# Nanobody design against a Spirosoma BON domain-containing protein

Target, a BON domain-containing protein from Spirosoma: MNSIPDEEQLKKNVEDRIREAILAIEPDAQVTVSVDMRTGKVVVEGADDDLVNRAIDSIPSSDSSDE

Starting nanobody, numbered sequentially along the chain: EVQLVESGGGLVQPGGSLRLSCAASGRTSSIKVMAWFRQAPGQEREFVAGINWTLGLILYADSVRGRFTNSRDNSKNTLYLQMNSLRAEDTAVYYCAAGKRAYGPYSTDPDYYDYWGQGTLVTVSS

The structures here are predicted, and every effect described comes from a computed assessment of the interface, not a measurement.

## The CDR2 leucines and the middle of CDR3

Step 1 combines L55F, G56M and L57V in CDR2 with Y103G in CDR3, and computed binding goes down. In the starting design, which is the baseline for now, Leu55 rests on the target's Val14 and Ile18, Leu57 on Val35 and Met37, and Tyr103 on Val42, Val52, Asn53 and Ile56. The variant cannot be placed reliably. Losing the tyrosine ring could be costly, but no swap is isolated.

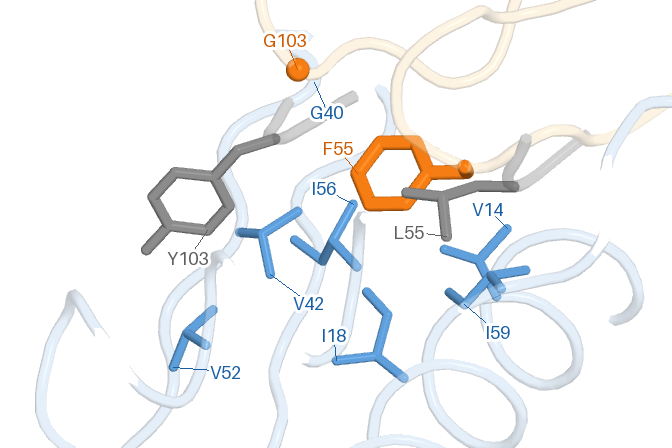
L55F and Y103G near the target's Val14, Ile18, Val42 and Ile56, with old side chains gray, new ones orange and target residues blue. Each close-up shows one of several predicted models, with close polar atoms joined by dashes; a bond that most other predictions lack is treated as absent in the text.

Step 2 tries L55M alone, which is predicted to be damaging. Methionine is hydrophobic too, but its flexible, unbranched chain may fit the target's helical Val14 and Ile18 less well than leucine. Its position is too uncertain to confirm that.

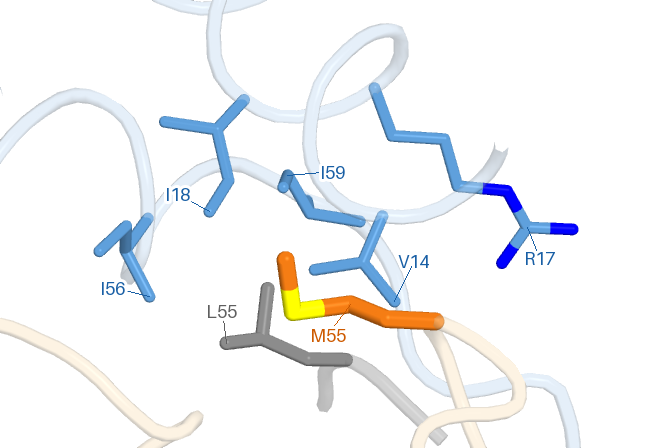
L55M beside the target's Val14, Arg17 and Ile18.

With L59K in step 3, the nanobody is expected to be a weaker binder. Its CDR2 Leu59 lies against the target's Met37 and Gly40. No dependable arrangement emerges for lysine, whose charge probably suits this nonpolar spot poorly.

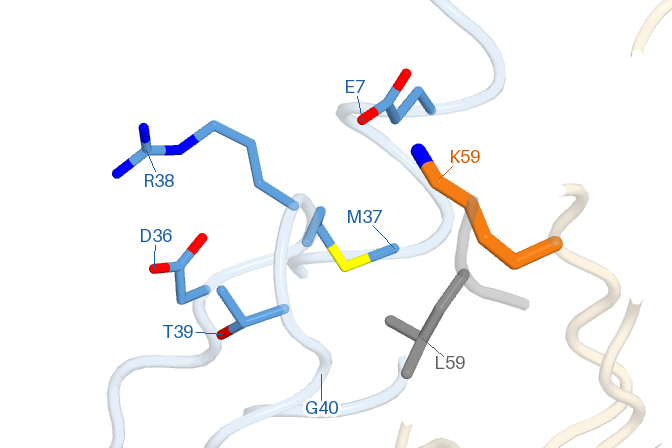
L59K beside the target's Met37, Arg38 and Gly40.

Step 4, Y103L, is predicted to be tolerated, with essentially no change. Leucine might cover some of the same target surface around Val42, Val52 and Ile56, although its placement is unresolved. The baseline keeps tyrosine.

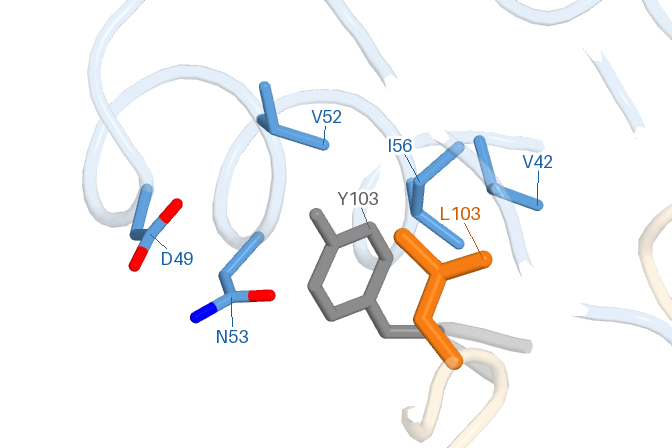
Y103L among the target's Val42, Val52, Asn53 and Ile56.

In step 5, W53S in CDR2 joins R101V, A102D and Y103S in CDR3, and the set is computed to be unfavorable. The binder's Trp53 only grazes the target's Ser62, Ala102 grazes its Ile56, and Arg101 has no lasting partner. Tyr103 has the most packing to lose, but the combined swaps and an uncertain complex leave the cause open.

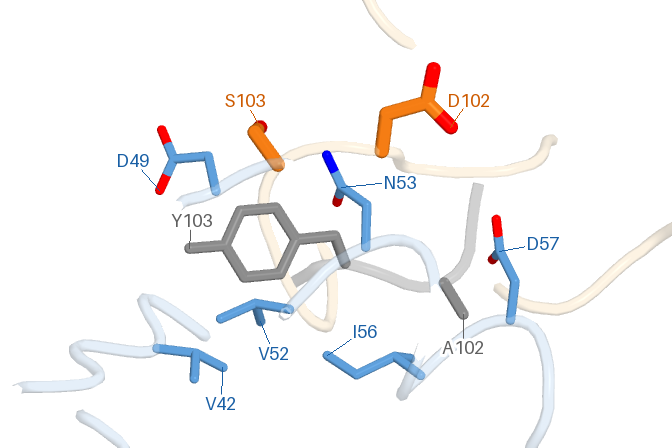
Y103S and A102D, laid onto the earlier design's pose, near the target's Val52, Ile56 and Asp57.

Step 6 isolates A102D, and this variant is predicted to bind more weakly. A carboxylate may be unwelcome beside the target's hydrophobic Ile56 and acidic Asp57, though there is no trustworthy geometry to check. This swap could account for part of the loss in step 5.

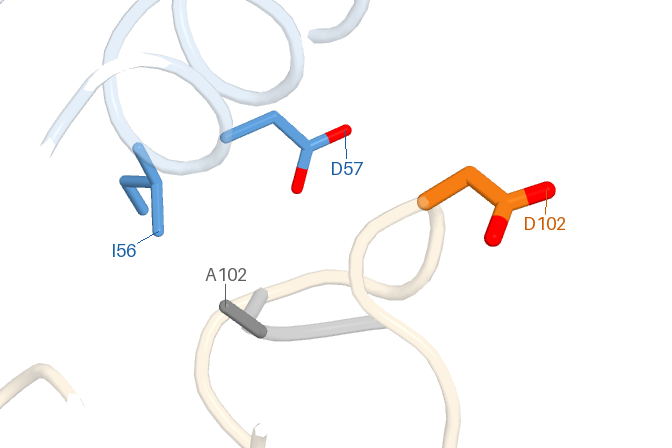
A102D, laid onto the earlier design's pose, beside the target's Ile56 and Asp57.

## CDR3 and the surface around the target's Thr39

Step 7 makes P105G, and computed binding goes up sharply. Pro105 has no steady contact, and glycine merely brushes the target's Gly40 and Lys41. The gains come next door: Tyr106 settles against the target's Thr39 and Lys41, and Ser107 forms a backbone-to-backbone hydrogen bond with Thr39. Meanwhile the binder's Thr54 loses its packing against the target's Ile59. Proline restricts the backbone, so glycine probably frees CDR3 to lie along this edge. This becomes the baseline.

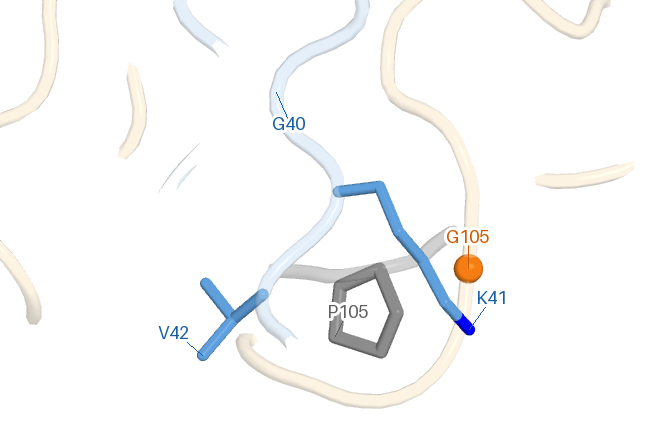
P105G beside the target's Gly40, Lys41 and Val42.

Step 8, Y103W, is predicted to be damaging. In the new baseline, Tyr103 covers the target's Val42, Val52 and Ile56 and hydrogen-bonds to Asp49. Tryptophan keeps that packing, extends it to Asn53 and moves the hydrogen bond there. These contacts do not clearly explain the loss.

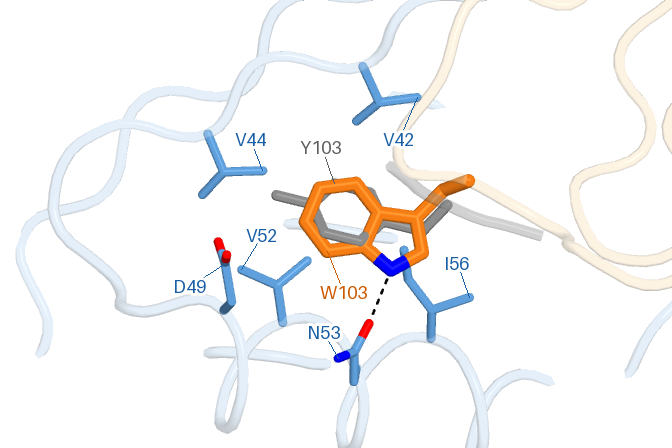
Y103W among the target's Val42, Asp49, Val52 and Asn53.

Step 9 rewrites a stretch of CDR3 with G104I, G105N, Y106E and S107D, giving what is expected to be a much weaker binder. The loop loses both glycines and the ring that lies on the target's Thr39 and Lys41, and no reliable complex results. Reduced flexibility, lost packing and added negative charge are all plausible causes.

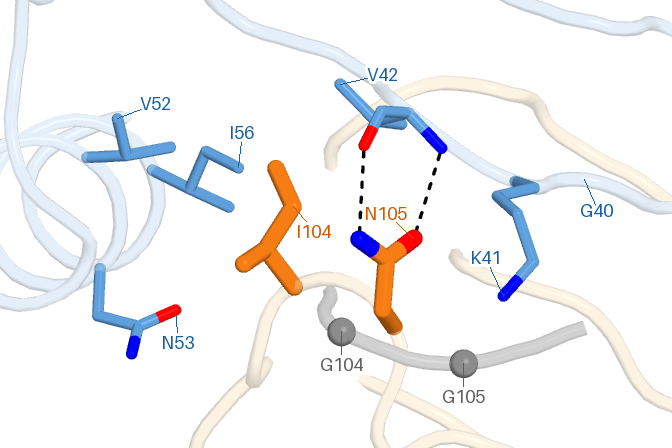
G104I and G105N near the target's Gly40, Lys41 and Val42.

For step 10, L57A is paired with S107H, and computed binding goes down steeply. The baseline's Leu57 spans the target's Val14, Val35, Met37 and Gly40, far more than alanine could cover. Ser107 bonds through its backbone, which histidine could also do in principle. That makes L57A the likelier culprit, but neither swap is tested alone and the variant's placement is uncertain.

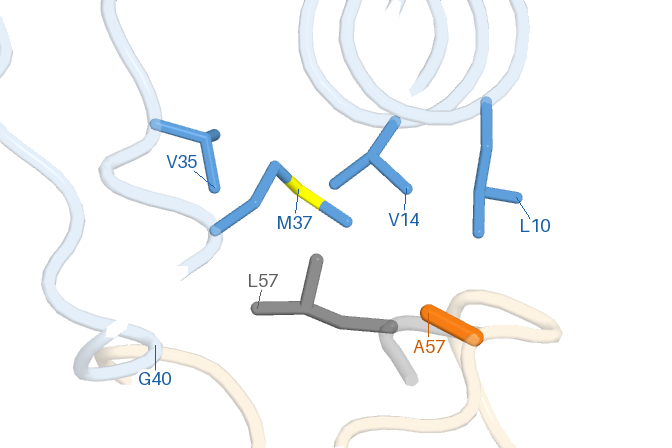
L57A facing the target's Val14, Val35, Met37 and Gly40.

## The hydrophobic face shared by both loops

Step 11, L55I, leaves predicted binding about where it was. Leu55 now touches the target's Ile18 and Ile56, and isoleucine keeps both while reaching Val14. Set against the methionine result, this suggests that the site suits a branched aliphatic side chain. The swap is not kept at this point.

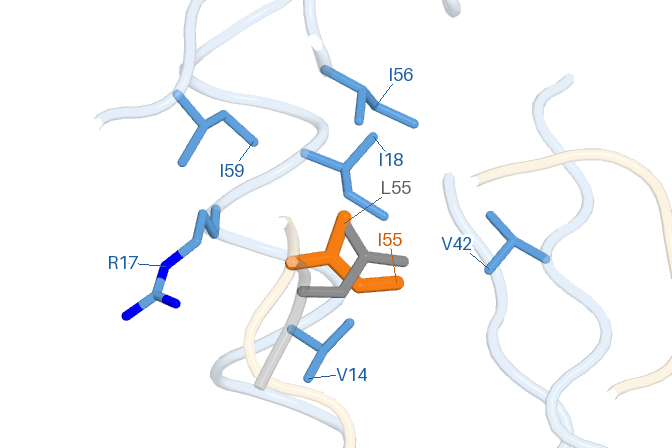
L55I among the target's Val14, Ile18 and Ile56.

Step 12 combines L55I, L59I, Y103W and S107M, and the result is predicted to bind more tightly. Ile55 adds packing with the target's Val14 and a backbone hydrogen bond to Arg17. The binder's Ile59 keeps Met37 and Gly40 and picks up Thr39. Trp103 holds the hydrophobic patch, leans on Asp49 and hydrogen-bonds to Asn53. Met107 retains the backbone bond to Thr39 and covers Gly40, while the unchanged Gly104 gains a backbone hydrogen bond to Lys41.

All four swaps enter the baseline. Alone, L55I is neutral and Y103W unfavorable in the predictions, so the gain may come from the other swaps or from how they all fit together.

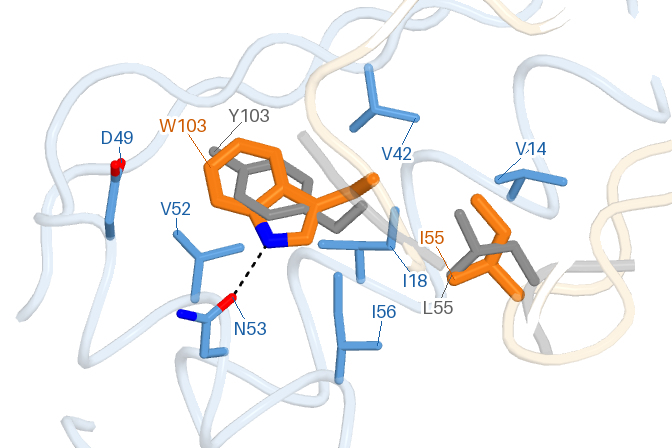
Y103W and L55I with the target's Val14, Ile18, Asp49, Asn53 and Ile56.

Step 13 brings L57I, I58T, W103Y and G104I, which together are computed to be strongly unfavorable. Ile57 misses the target's Val35, and Thr58 gives up light contacts with Leu10 and Met37. Tyr103 makes no hydrogen bond, and Ile104 only skims Val42, without glycine's bond to Lys41. Even the binder's unchanged Ile55 loses Arg17 and Ile56 on the target, suggesting that the fit loosens across both loops.

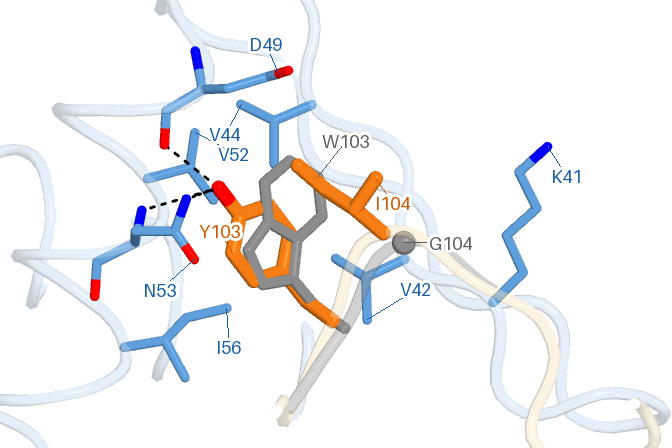
W103Y and G104I near the target's Lys41, Val42, Asp49 and Asn53.

With L57D, I59K, G104D and Y106H in step 14, the design is expected to be a far weaker binder. Charges replace the CDR2 side chains that cover the target's Val35, Met37 and Gly40, and CDR3 changes where it meets Lys41. No convincing complex emerges. Burying charge on a nonpolar surface is a likely problem, consistent with step 3, though the individual effects are unknown.

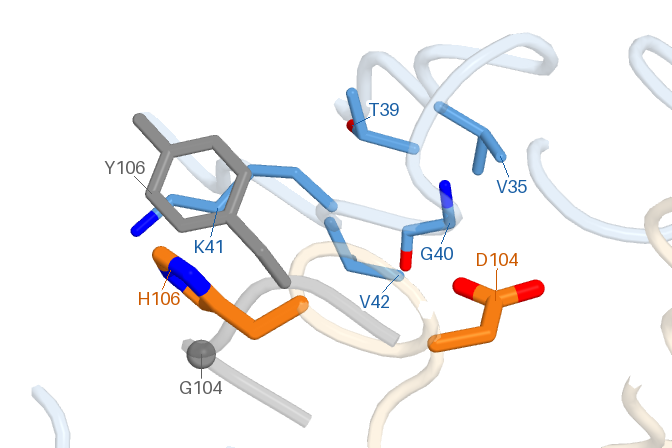
Y106H and G104D, laid onto the earlier design's pose, near the target's Thr39, Lys41 and Val42.

Step 15, A102I, is predicted to be tolerated, with no real gain. Isoleucine turns a glancing contact with the target's Ile56 into proper packing, so extra contact does not automatically help. The position seems to accept hydrophobic bulk better than aspartate's charge. Alanine stays.

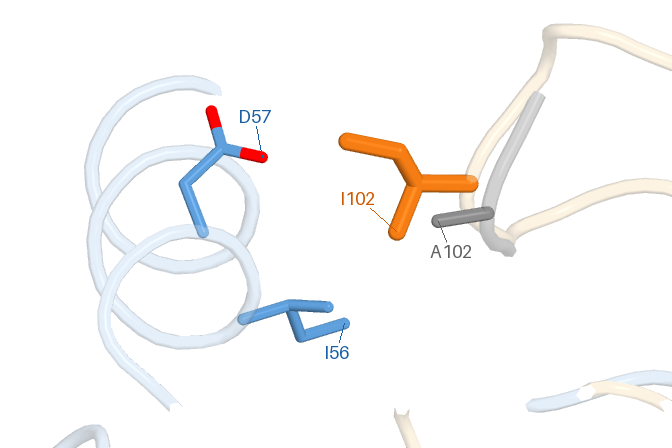
A102I beside the target's Ile56 and Asp57.

Step 16 introduces I55A, L57F, I58K and Y106H, and computed binding goes down by a large margin. Ala55 keeps the backbone bond to the target's Arg17 but loses Val14, Ile18 and Ile56. Phe57 trades Met37 for Val42, and Lys58 only brushes Met37. His106 keeps the tyrosine's partners and adds a hydrogen bond to Thr39, while Gly104 shifts its bond from Lys41 to Val42. The salt bridge from framework Arg65 to the target's Glu7 disappears. The new hydrogen bonds apparently cannot offset these losses.

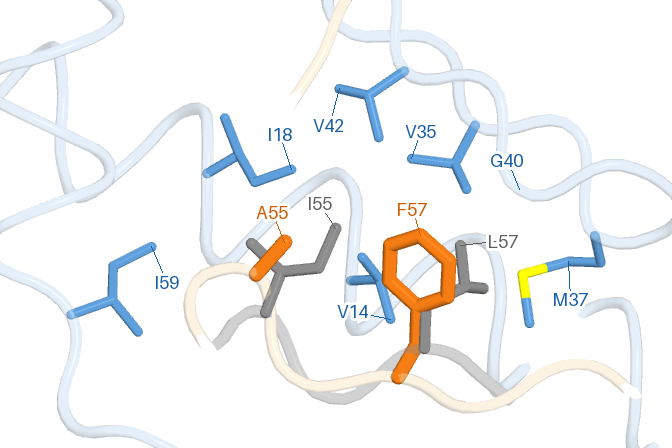
L57F and I55A near the target's Val14, Ile18, Met37 and Val42.

## CDR2 and its surroundings

Step 17 pairs W53M with T54A, which is predicted to be advantageous. Met53 drops the tryptophan's faint contact with the target's Ser62, and Ala54, like threonine, only skims the target's Ile56 and Ile59. The binder's Leu57, however, now reaches Leu10. Smaller side chains may let CDR2 seat better, though neither swap can be credited separately. Both join the baseline.

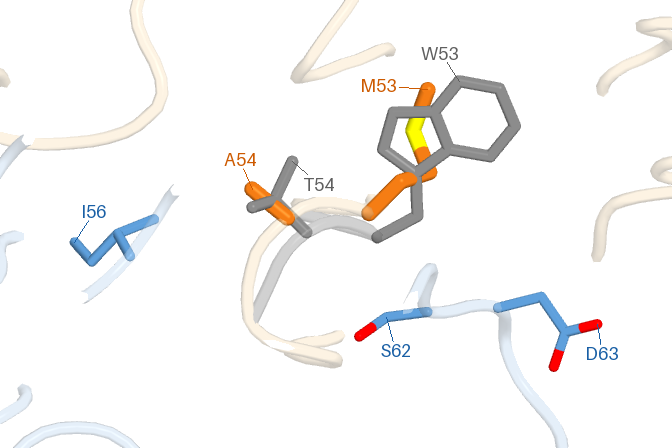
T54A and W53M near the target's Ile56, Ser62 and Asp63.

In step 18, I59D is computed to be very damaging. The binder's isoleucine lies across the target's Met37, Thr39 and Gly40, whereas the aspartate variant has no well-defined placement. Since lysine also lowers predicted binding here, the site probably needs nonpolar cover and disfavors charge of either sign.

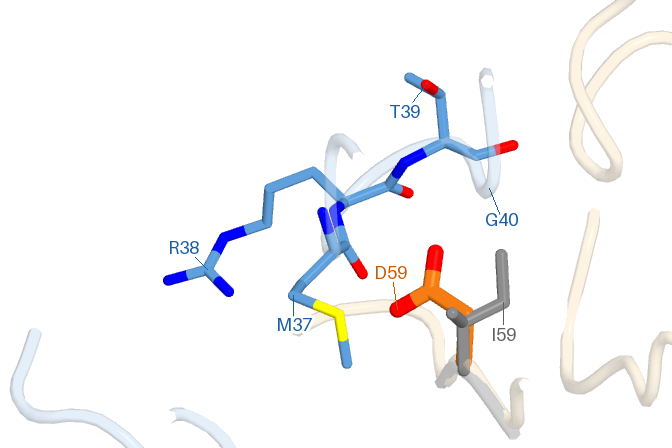
I59D, laid onto the earlier design's pose, beside the target's Met37, Thr39 and Gly40.

Step 19 combines G56D, L57V, G104E and T108L, and the variant is predicted to bind much more weakly. The binder's Asp56 gains a salt bridge to the target's Arg17 and a hydrogen bond to Ser62, and Leu108 keeps threonine's contact with Thr39. The binder's Ile59 and Trp103 also add packing with the target's Arg38 and Asn53, respectively. But Val57 loses Leu10, Val35 and Gly40, and Glu104 gives up the Lys41 bond while placing negative charge near Asp49. Ile55 slips off the target's Ile56, and Arg65 loses Glu7. Lost packing and charge repulsion plausibly outweigh the gains, so the baseline stands.

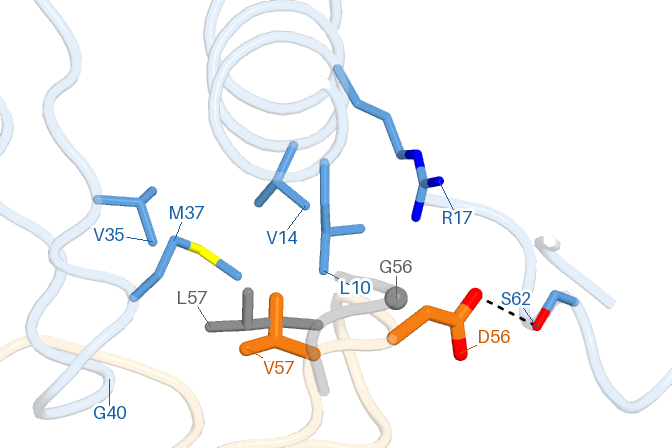
L57V and G56D near the target's Leu10, Arg17, Val35 and Ser62.

## What this target wants from a binder

The best design comes from step 17 and carries W53M, T54A, L55I, L59I, Y103W, P105G and S107M. Its interface is modelled with confidence, and it is predicted to bind far more tightly than the starting nanobody.

Final sequence: EVQLVESGGGLVQPGGSLRLSCAASGRTSSIKVMAWFRQAPGQEREFVAGINMAIGLIIYADSVRGRFTNSRDNSKNTLYLQMNSLRAEDTAVYYCAAGKRAWGGYMTDPDYYDYWGQGTLVTVSS

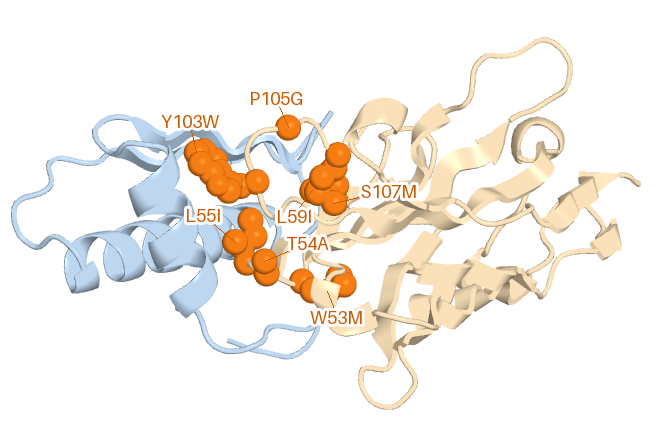
The final complex, with the target pale blue, the binder pale orange and side chains that differ from the start as orange spheres.

In CDR2, the predictions favor branched hydrophobic side chains: isoleucine or leucine at 55 for the target's Val14, Ile18 and Ile56, leucine at 57 for the patch around Val35 and Met37, and isoleucine or leucine at 59 over Met37 and Gly40. Every variant that replaces Leu57 fares worse, though always alongside other swaps. The smaller Met53 and Ala54 are favored as a pair.

In CDR3, they favor a large hydrophobic residue at 103 against the target's Val52 and Ile56, with tryptophan coming out ahead only in combination. Glycine at 105 gives the clearest single gain. The favored loop also keeps Gly104 bonded to the target's Lys41, Tyr106 and Thr108 against Thr39, and the backbone of Met107 paired with Thr39. Framework Asp62 and Arg65 add salt bridges to the target's Arg38 and Glu7.

The predictions argue against methionine at binder position 55, charge at 59, aspartate at 102 and proline at 105. Less directly, they discourage shrinking 55 or 57, replacing Gly104, and giving up hydrophobic packing for new polar contacts.